# Minibinder variants against NAD(P)H-dependent oxidoreductase subunit E

The site on NAD(P)H-dependent oxidoreductase subunit E, from the Terrabacteria group, mixes nonpolar helix surfaces with polar loops and charged side chains. A binder has to cover the nonpolar parts while compensating any polar groups it cuts off from water. The structures and binding effects described here are model predictions, so experiments might show something different.

Target sequence: MANHKEPTDKDILDAIENQPKISKITVLSSLLAISNKFHYIPKKAVEIVAKYNDKTVNDVWGVASFYTNFRFTPPGDITLDICWGPTCHILGSQKILKEVHGLLGINQEGETKDGKVTLRYSTCLGACSQGPVFAIDHKLFGKASLSKIKEKISDI

Starting minibinder, 82 residues: GPSEEELLANNPYAQEVKRKFQRLIDKYQYMKDGDKMKKIVRKEVKKEIKKLIKEYPMSKEDLKLVKLMFKKAKKILNEMLN

Predicted structure:
Amino acid sequence: MANHKEPTDKDILDAIENQPKISKITVLSSLLAISNKFHYIPKKAVEIVAKYNDKTVNDVWGVASFYTNFRFTPPGDITLDICWGPTCHILGSQKILKEVHGLLGINQEGETKDGKVTLRYSTCLGACSQGPVFAIDHKLFGKASLSKIKEKISDI
Amino acid sequence: GPSEEELLANNPYAQEVKRKFQRLIDKYQYMKDGDKMKKIVRKEVKKEIKKLIKEYPMSKEDLKLVKLMFKKAKKILNEMLN
């Protein structure tokens, strides 16, 4: 997005090699290390992970695309999570999400054009009695409405 | 009509199954015995699917998509072990 500096090949390799938890490096552990460090998976990282783990690009992409927490574009300045779990769905998150799409000018998960917001759909956030639930940079809010989301985004 | 991937993406029960697989894979990804890991993850996700069926008014189409997501996630789990 507007202020993003792309990781170099060296930055990506360092993330893979400096994993803190185990001696065995796999396709999944490599993708997690990259995502945790850079908060997205750069396009070139798929090829680097494939080469490092002696796998095909298609093998790596299969894993990467299944894992819903992975983003392939740089994150926005803030992250807005809309709870898309079954309980919040019943409580009206569909309507809230439609209104949020209008507010942000996007119609799917991802980054706004100005790079300020990343919209994500999340699993149950553990506050279903306060549903519909949303989060801004992992801080939870219940009783979601367009006006409340707009207010909390404006505070940032 | 909508693609299979669109139907899965828009179904909250299927997405819950997918995310539960991911959480359990994260929990057990360092297990040395891959066959044991596979059994544990599959068993725990089946438990969670039974909970979803009990707790929510799932239609026949919802259940079909949940089962399809479970099948897809099992395939990915097998690929991760290799």

Each round makes one replacement in the incumbent, the best binder so far.

Round 1. Methionine 69 to serine alters a helix 4 residue that grazes target Phe66. Following this replacement, the binder is predicted to bind about as tightly as the incumbent, which stays. Ser69 cannot be placed reliably, but the result suggests that the methionine contributes little.

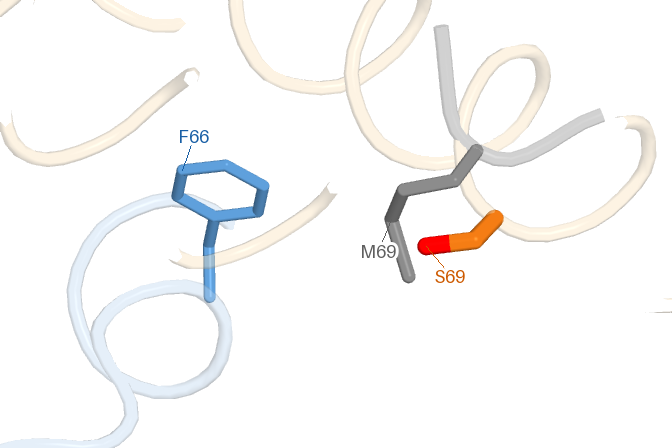
Methionine 69 to serine beside target Phe66, with the old side chain gray, the new one orange and target residues blue. Only one of the repeated predictions is pictured each time, with dashes for its possible hydrogen bonds; some don't hold up in repeat predictions, and the text doesn't count them.

Round 2. Lysine 18 to methionine changes a helix 2 residue that lies against target Phe66 and Thr68 and hydrogen-bonds to the Phe66 backbone. In this variant, predicted recognition of the target is poorer, and Lys18 stays. The modelled complex is too uncertain to show why.

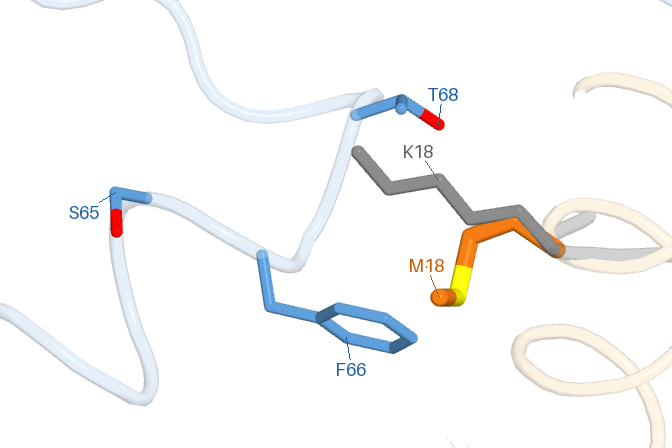
Lysine 18 to methionine, laid onto the earlier design's pose, with target Ser65, Phe66 and Thr68.

Round 3. Alanine 73 to glutamate replaces a helix 4 methyl group resting on target Phe66. Relative to the incumbent, this weakens the computed association and is dropped. No dependable pose emerges, though a larger, charged group plausibly fits badly against the aromatic ring.

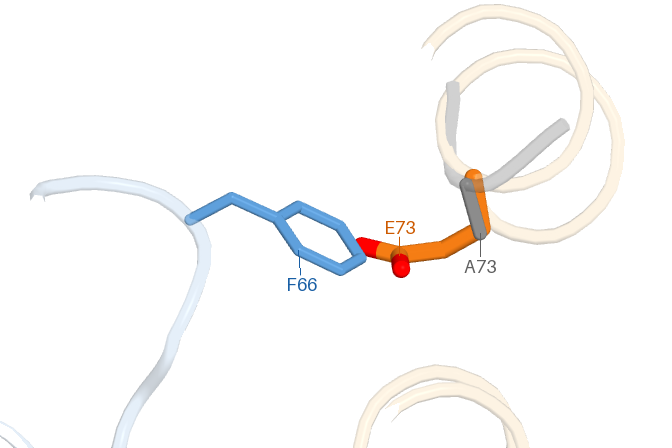
Alanine 73 to glutamate, laid onto the earlier design's pose, with target Phe66.

Round 4. Isoleucine 25 to leucine moves the branch in a helix 2 side chain that brushes target Leu28. The replacement is expected to leave the binder about as able to bind, so Ile25 stays. The leucine's contacts are uncertain, but similar size and nonpolar character may make the two interchangeable.

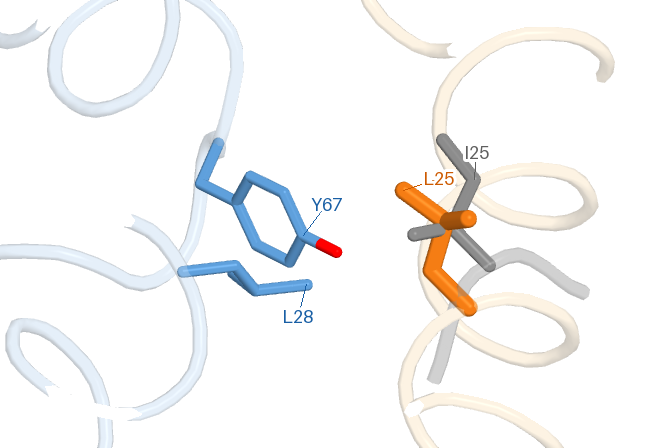
Isoleucine 25 to leucine, with target Leu28 and Tyr67.

Round 5. Glutamate 79 to isoleucine changes a helix 4 residue with no lasting target contact. The resulting binder is a stronger predicted hit and becomes the incumbent. Ile79 packs against Asp59 and Val63 on a target helix, and binder Met69 settles onto target Phe66. The gain probably comes from covering the nonpolar valine, removing a negative charge near the aspartate, or both.

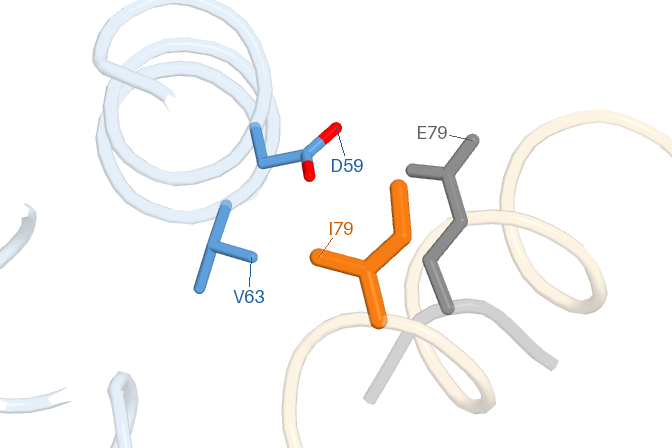
Glutamate 79 to isoleucine, with target Asp59 and Val63.

Round 6. Tyrosine 30 to histidine alters a loop residue that just reaches target Ser23. After this replacement, the binder is modelled as binding about as tightly, and Tyr30 stays. His30 makes no persistent contact, so the touch on the serine seems dispensable.

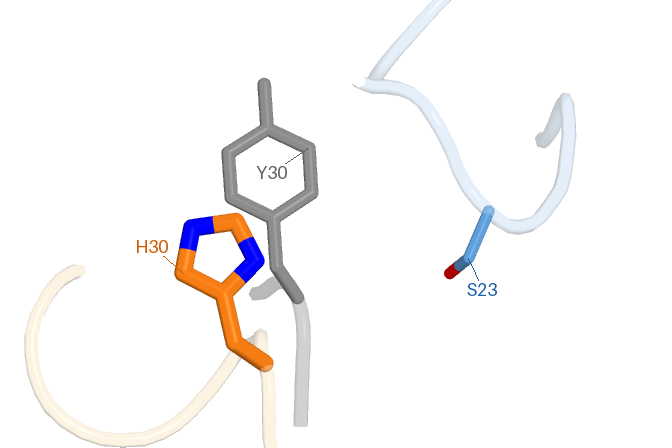
Tyrosine 30 to histidine, with target Ser23.

Round 7. Lysine 18 to isoleucine revisits the residue that touches target Phe66 and Thr68 and bonds to the Phe66 backbone. Predicted recognition is intact in this variant, and the incumbent stands. Ile18 keeps the packing without the hydrogen bond. Binder Phe21 gains contact with target Phe66 as binder Met69 loses it, and binder Pro57 meets target Ile90. These shifts may compensate, and loss of the amine alone seems insufficient to explain round 2.

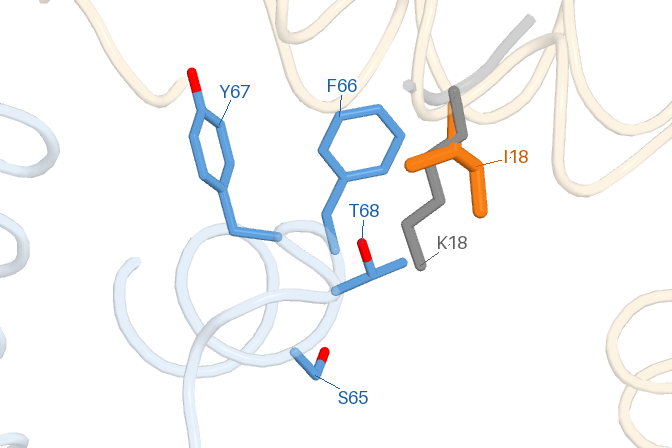
Lysine 18 to isoleucine, with target Ser65, Phe66, Tyr67 and Thr68.

Round 8. Glutamine 29 to lysine changes a loop residue in light contact with target Leu32. Compared with the incumbent, this strengthens the predicted association and is carried forward. Lys29 lies against Leu32, while binder Asp26 gains packing on target Tyr67 and a hydrogen bond to target Asn69. Binder Ile76 leaves target Gly62. Lysine may suit the spot because its carbon chain can cover the leucine while its charged tip stays in water.

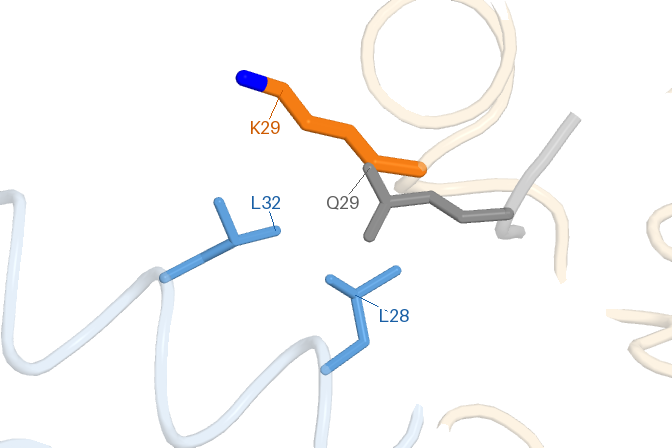
Glutamine 29 to lysine, with target Leu28 and Leu32.

Round 9. Glutamate 16 to valine replaces a helix 2 residue resting on target Pro86. The variant is expected to be about as capable of binding, and Glu16 stays. Val16 touches the same proline, suggesting that this contact needs no charge.

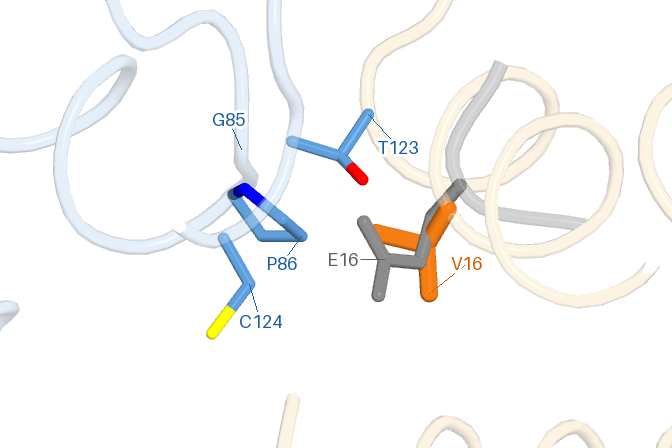
Glutamate 16 to valine, with target Gly85, Pro86, Thr123 and Cys124.

Round 10. Isoleucine 79 to glutamate restores the starting residue where the isoleucine meets target Asp59 and Val63. This binder is a far weaker predicted hit than the incumbent, so Ile79 stays. Glu79 puts its negative charge close to that of Asp59. Binder Asp26 loses its packing on target Tyr67, while binder Ile76 regains target Gly62. Repulsion and lost nonpolar contact are the likely causes, consistent with round 5.

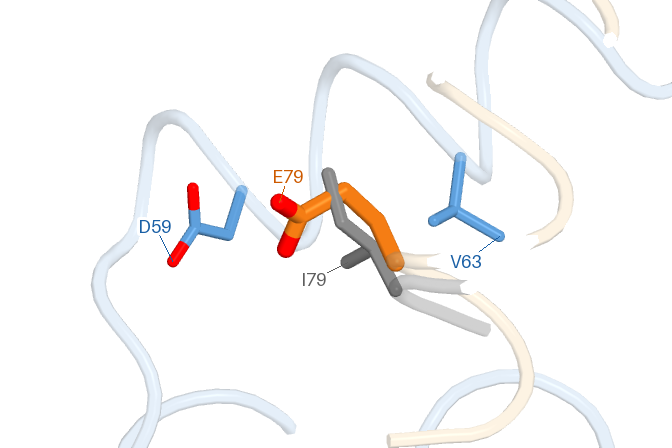
Isoleucine 79 to glutamate, with target Asp59 and Val63.

Round 11. Glutamate 16 to leucine again changes the residue lying on target Pro86. With this replacement, the binder is predicted to hold the target about as tightly, and the incumbent stands. Leu16 keeps the proline contact, so extra nonpolar surface apparently adds little here.

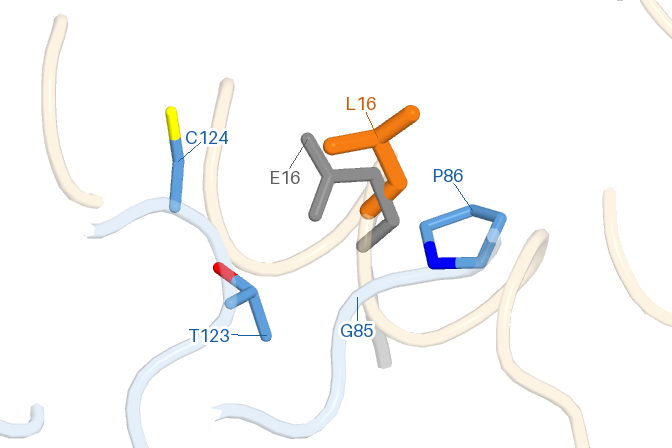
Glutamate 16 to leucine, with target Gly85, Pro86, Thr123 and Cys124.

Round 12. Arginine 23 to tryptophan alters a helix 2 residue that skims target Thr123. In this variant, computed recognition is essentially unchanged, and Arg23 stays. Trp23 finds no stable partner on the target, which probably explains why its large ring adds nothing.

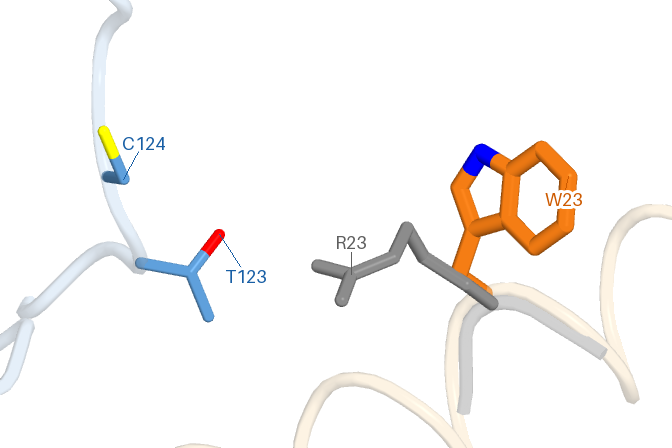
Arginine 23 to tryptophan, with target Thr123 and Cys124.

Round 13. Arginine 23 to alanine trims the same side chain, with its glancing contact on target Thr123, to a methyl group. Relative to the incumbent, this does not appreciably alter the predicted association and is not kept. Ala23 has no regular contact either, so the position appears peripheral.

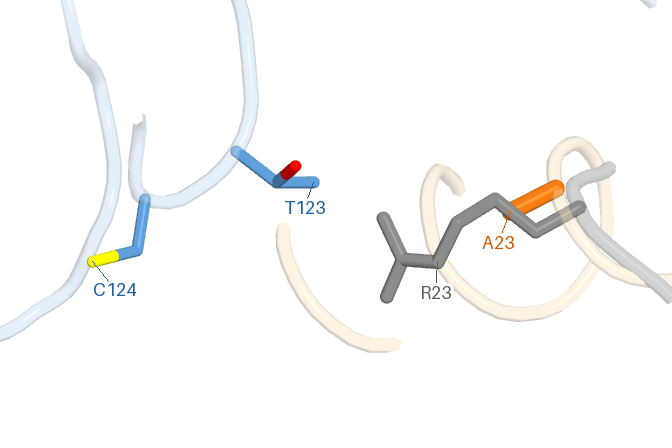
Arginine 23 to alanine, with target Thr123 and Cys124.

Round 14. Glutamine 22 to asparagine shortens a helix 2 residue that lies against target Tyr67, Thr68 and Asn69 and hydrogen-bonds to Thr68. The replacement is expected to leave the binder better able to bind, and the variant becomes the incumbent. Asn22 keeps the Tyr67 and Thr68 interactions, gives up Asn69, and adds hydrogen bonds to the target backbone at Phe66 and Thr68. Gln22 makes those backbone bonds in the starting design, so the shorter, less flexible amide may simply hold them more consistently.

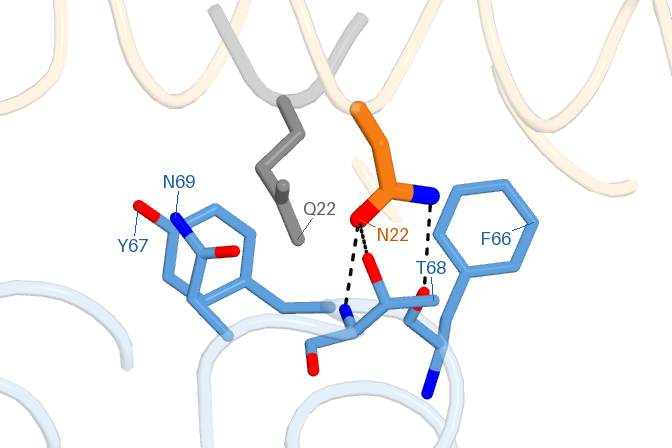
Glutamine 22 to asparagine, with target Phe66, Tyr67, Thr68 and Asn69.

Round 15. Lysine 29 to tryptophan replaces the loop residue covering target Leu32. The resulting binder is a much weaker predicted hit, and Lys29 stays. Trp29 touches target Ile22 and Leu32, binder Pro12 meets target His89, and binder Tyr13 and Glu16 meet target Pro86. However, hydrogen bonds disappear between binder Asn22 and the target Thr68 backbone, and between binder Tyr30 and target Asn36. The bulky ring may shift the binder at the expense of these bonds.

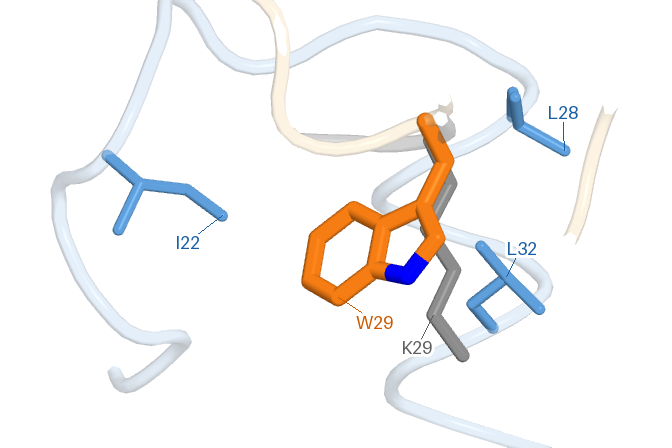
Lysine 29 to tryptophan, with the old binder laid onto the new pose beside target Ile22, Leu28 and Leu32.

Round 16. Lysine 36 to leucine changes a helix 3 residue without a sustained target contact. Following this replacement, the binder is predicted to bind about as tightly, and Lys36 stays. Leu36 also leaves the target unengaged, presumably because it lies too far away.

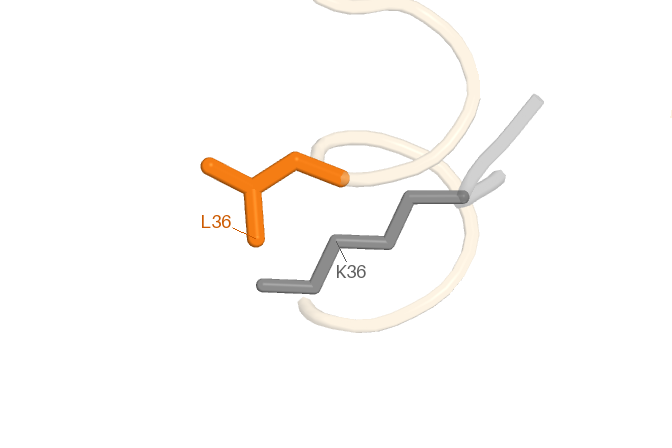
Lysine 36 to leucine, with no target residue close enough to draw.

Round 17. Lysine 29 to isoleucine puts a branched, nonpolar residue where the lysine meets target Leu32. Predicted recognition is poorer in this variant, and the incumbent stands. Ile29 reaches target Leu28, Leu32 and Tyr67, but binder Tyr30 loses its hydrogen bond to target Asn36. The broader packing apparently fails to make up for the lost bond or charge.

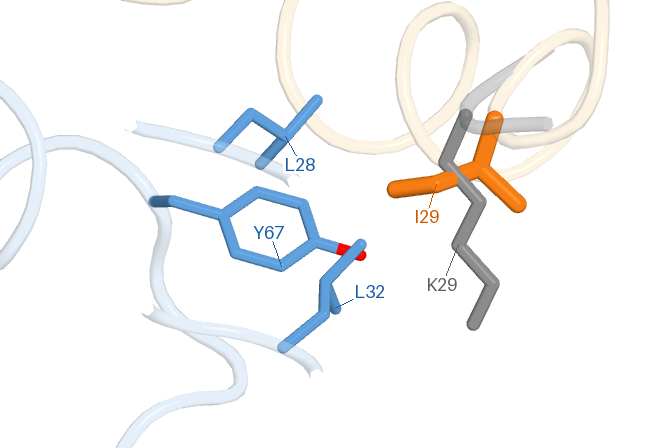
Lysine 29 to isoleucine, with the old binder laid onto the new pose beside target Leu28, Leu32 and Tyr67.

Round 18. Lysine 29 to methionine exchanges the side chain resting on target Leu32 for an uncharged one of similar shape. Compared with the incumbent, this weakens the modelled association and is dropped. Met29 still covers Leu32, and binder Pro12, Tyr13 and Gln15 gain target His89, Pro86 and Trp84, respectively. Binder Asn22 loses a hydrogen bond to target Thr68. Lysine's charged end may therefore help maintain a pose that suits the surrounding polar contacts.

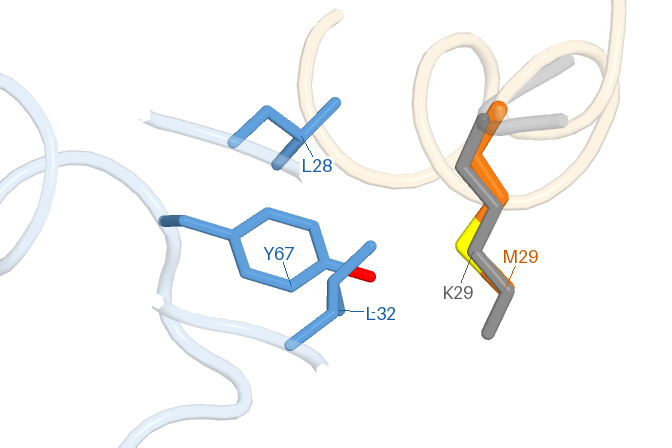
Lysine 29 to methionine, with the old binder laid onto the new pose beside target Leu28, Leu32 and Tyr67.

Round 19. Lysine 20 to isoleucine alters a helix 2 residue with no consistent target contact. The replacement is expected to leave the binder about as able to bind, and Lys20 stays. Ile20 gains no lasting contact, suggesting that the position lies outside the interface.

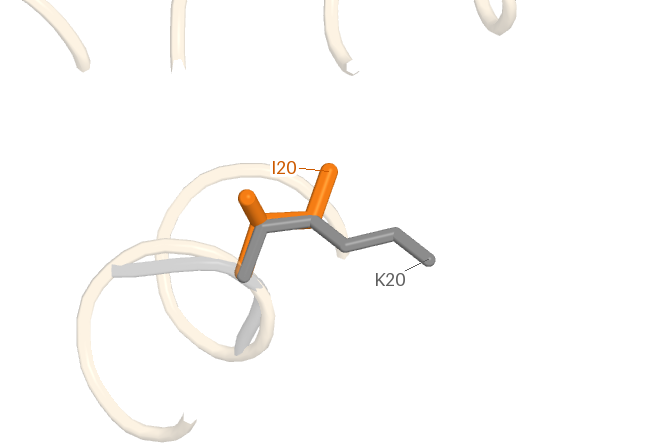
Lysine 20 to isoleucine, with no target residue close enough to draw.

The best design of the series is the round 14 variant, which combines glutamate 79 to isoleucine, glutamine 29 to lysine and glutamine 22 to asparagine. It is predicted to bind far better than the start, and its interface is modelled with confidence.

Final sequence: GPSEEELLANNPYAQEVKRKFNRLIDKYKYMKDGDKMKKIVRKEVKKEIKKLIKEYPMSKEDLKLVKLMFKKAKKILNIMLN

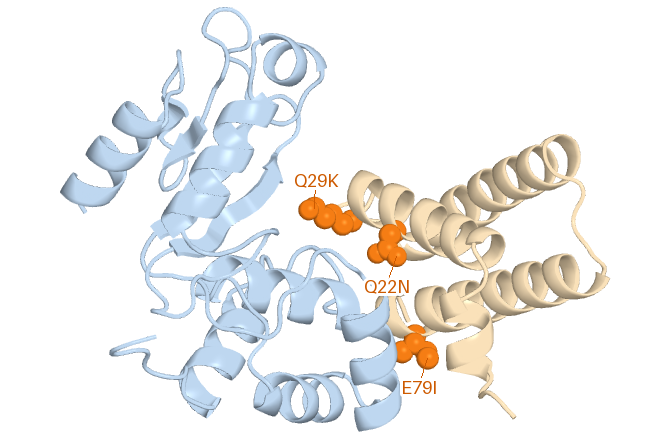
The final complex, with the target pale blue, the binder pale orange and the side chains that differ from the start as orange spheres.

The predictions favor nonpolar cover over target Leu28, Val63 and Phe66. Binder Phe21, Ala73, Ile76 and the side chain of Lys18 surround Phe66. Binder Ile76, Ile79 and Met80 cover Val63, and binder Met80 and Leu81 meet Leu28. The binder's backbone at Met80 and Asn82 adds hydrogen bonds along the target's Lys24 to Leu28 stretch. Binder positions 21, 26, 76 and 80 to 82 are never varied, so their roles rest on the modelled structure alone.

Beside that patch, the predictions favor a short amide at binder position 22 to bond with the target's Phe66 to Thr68 backbone, and lysine at 29 against target Leu32. Binder Asp26 adds hydrogen bonds to target Tyr67 and Asn69, and binder Tyr30 to target Asn36. The replacements tried at binder positions 16, 20, 23, 25, 30, 36 and 69 make little predicted difference.

The favored binder keeps a small nonpolar residue at 73 and a branched nonpolar one at 79. It avoids glutamate at both, especially at 79 beside target Asp59. It tolerates isoleucine at 18 but avoids methionine there, and it avoids hydrophobic replacements at 29, above all tryptophan, even when they touch more of the target.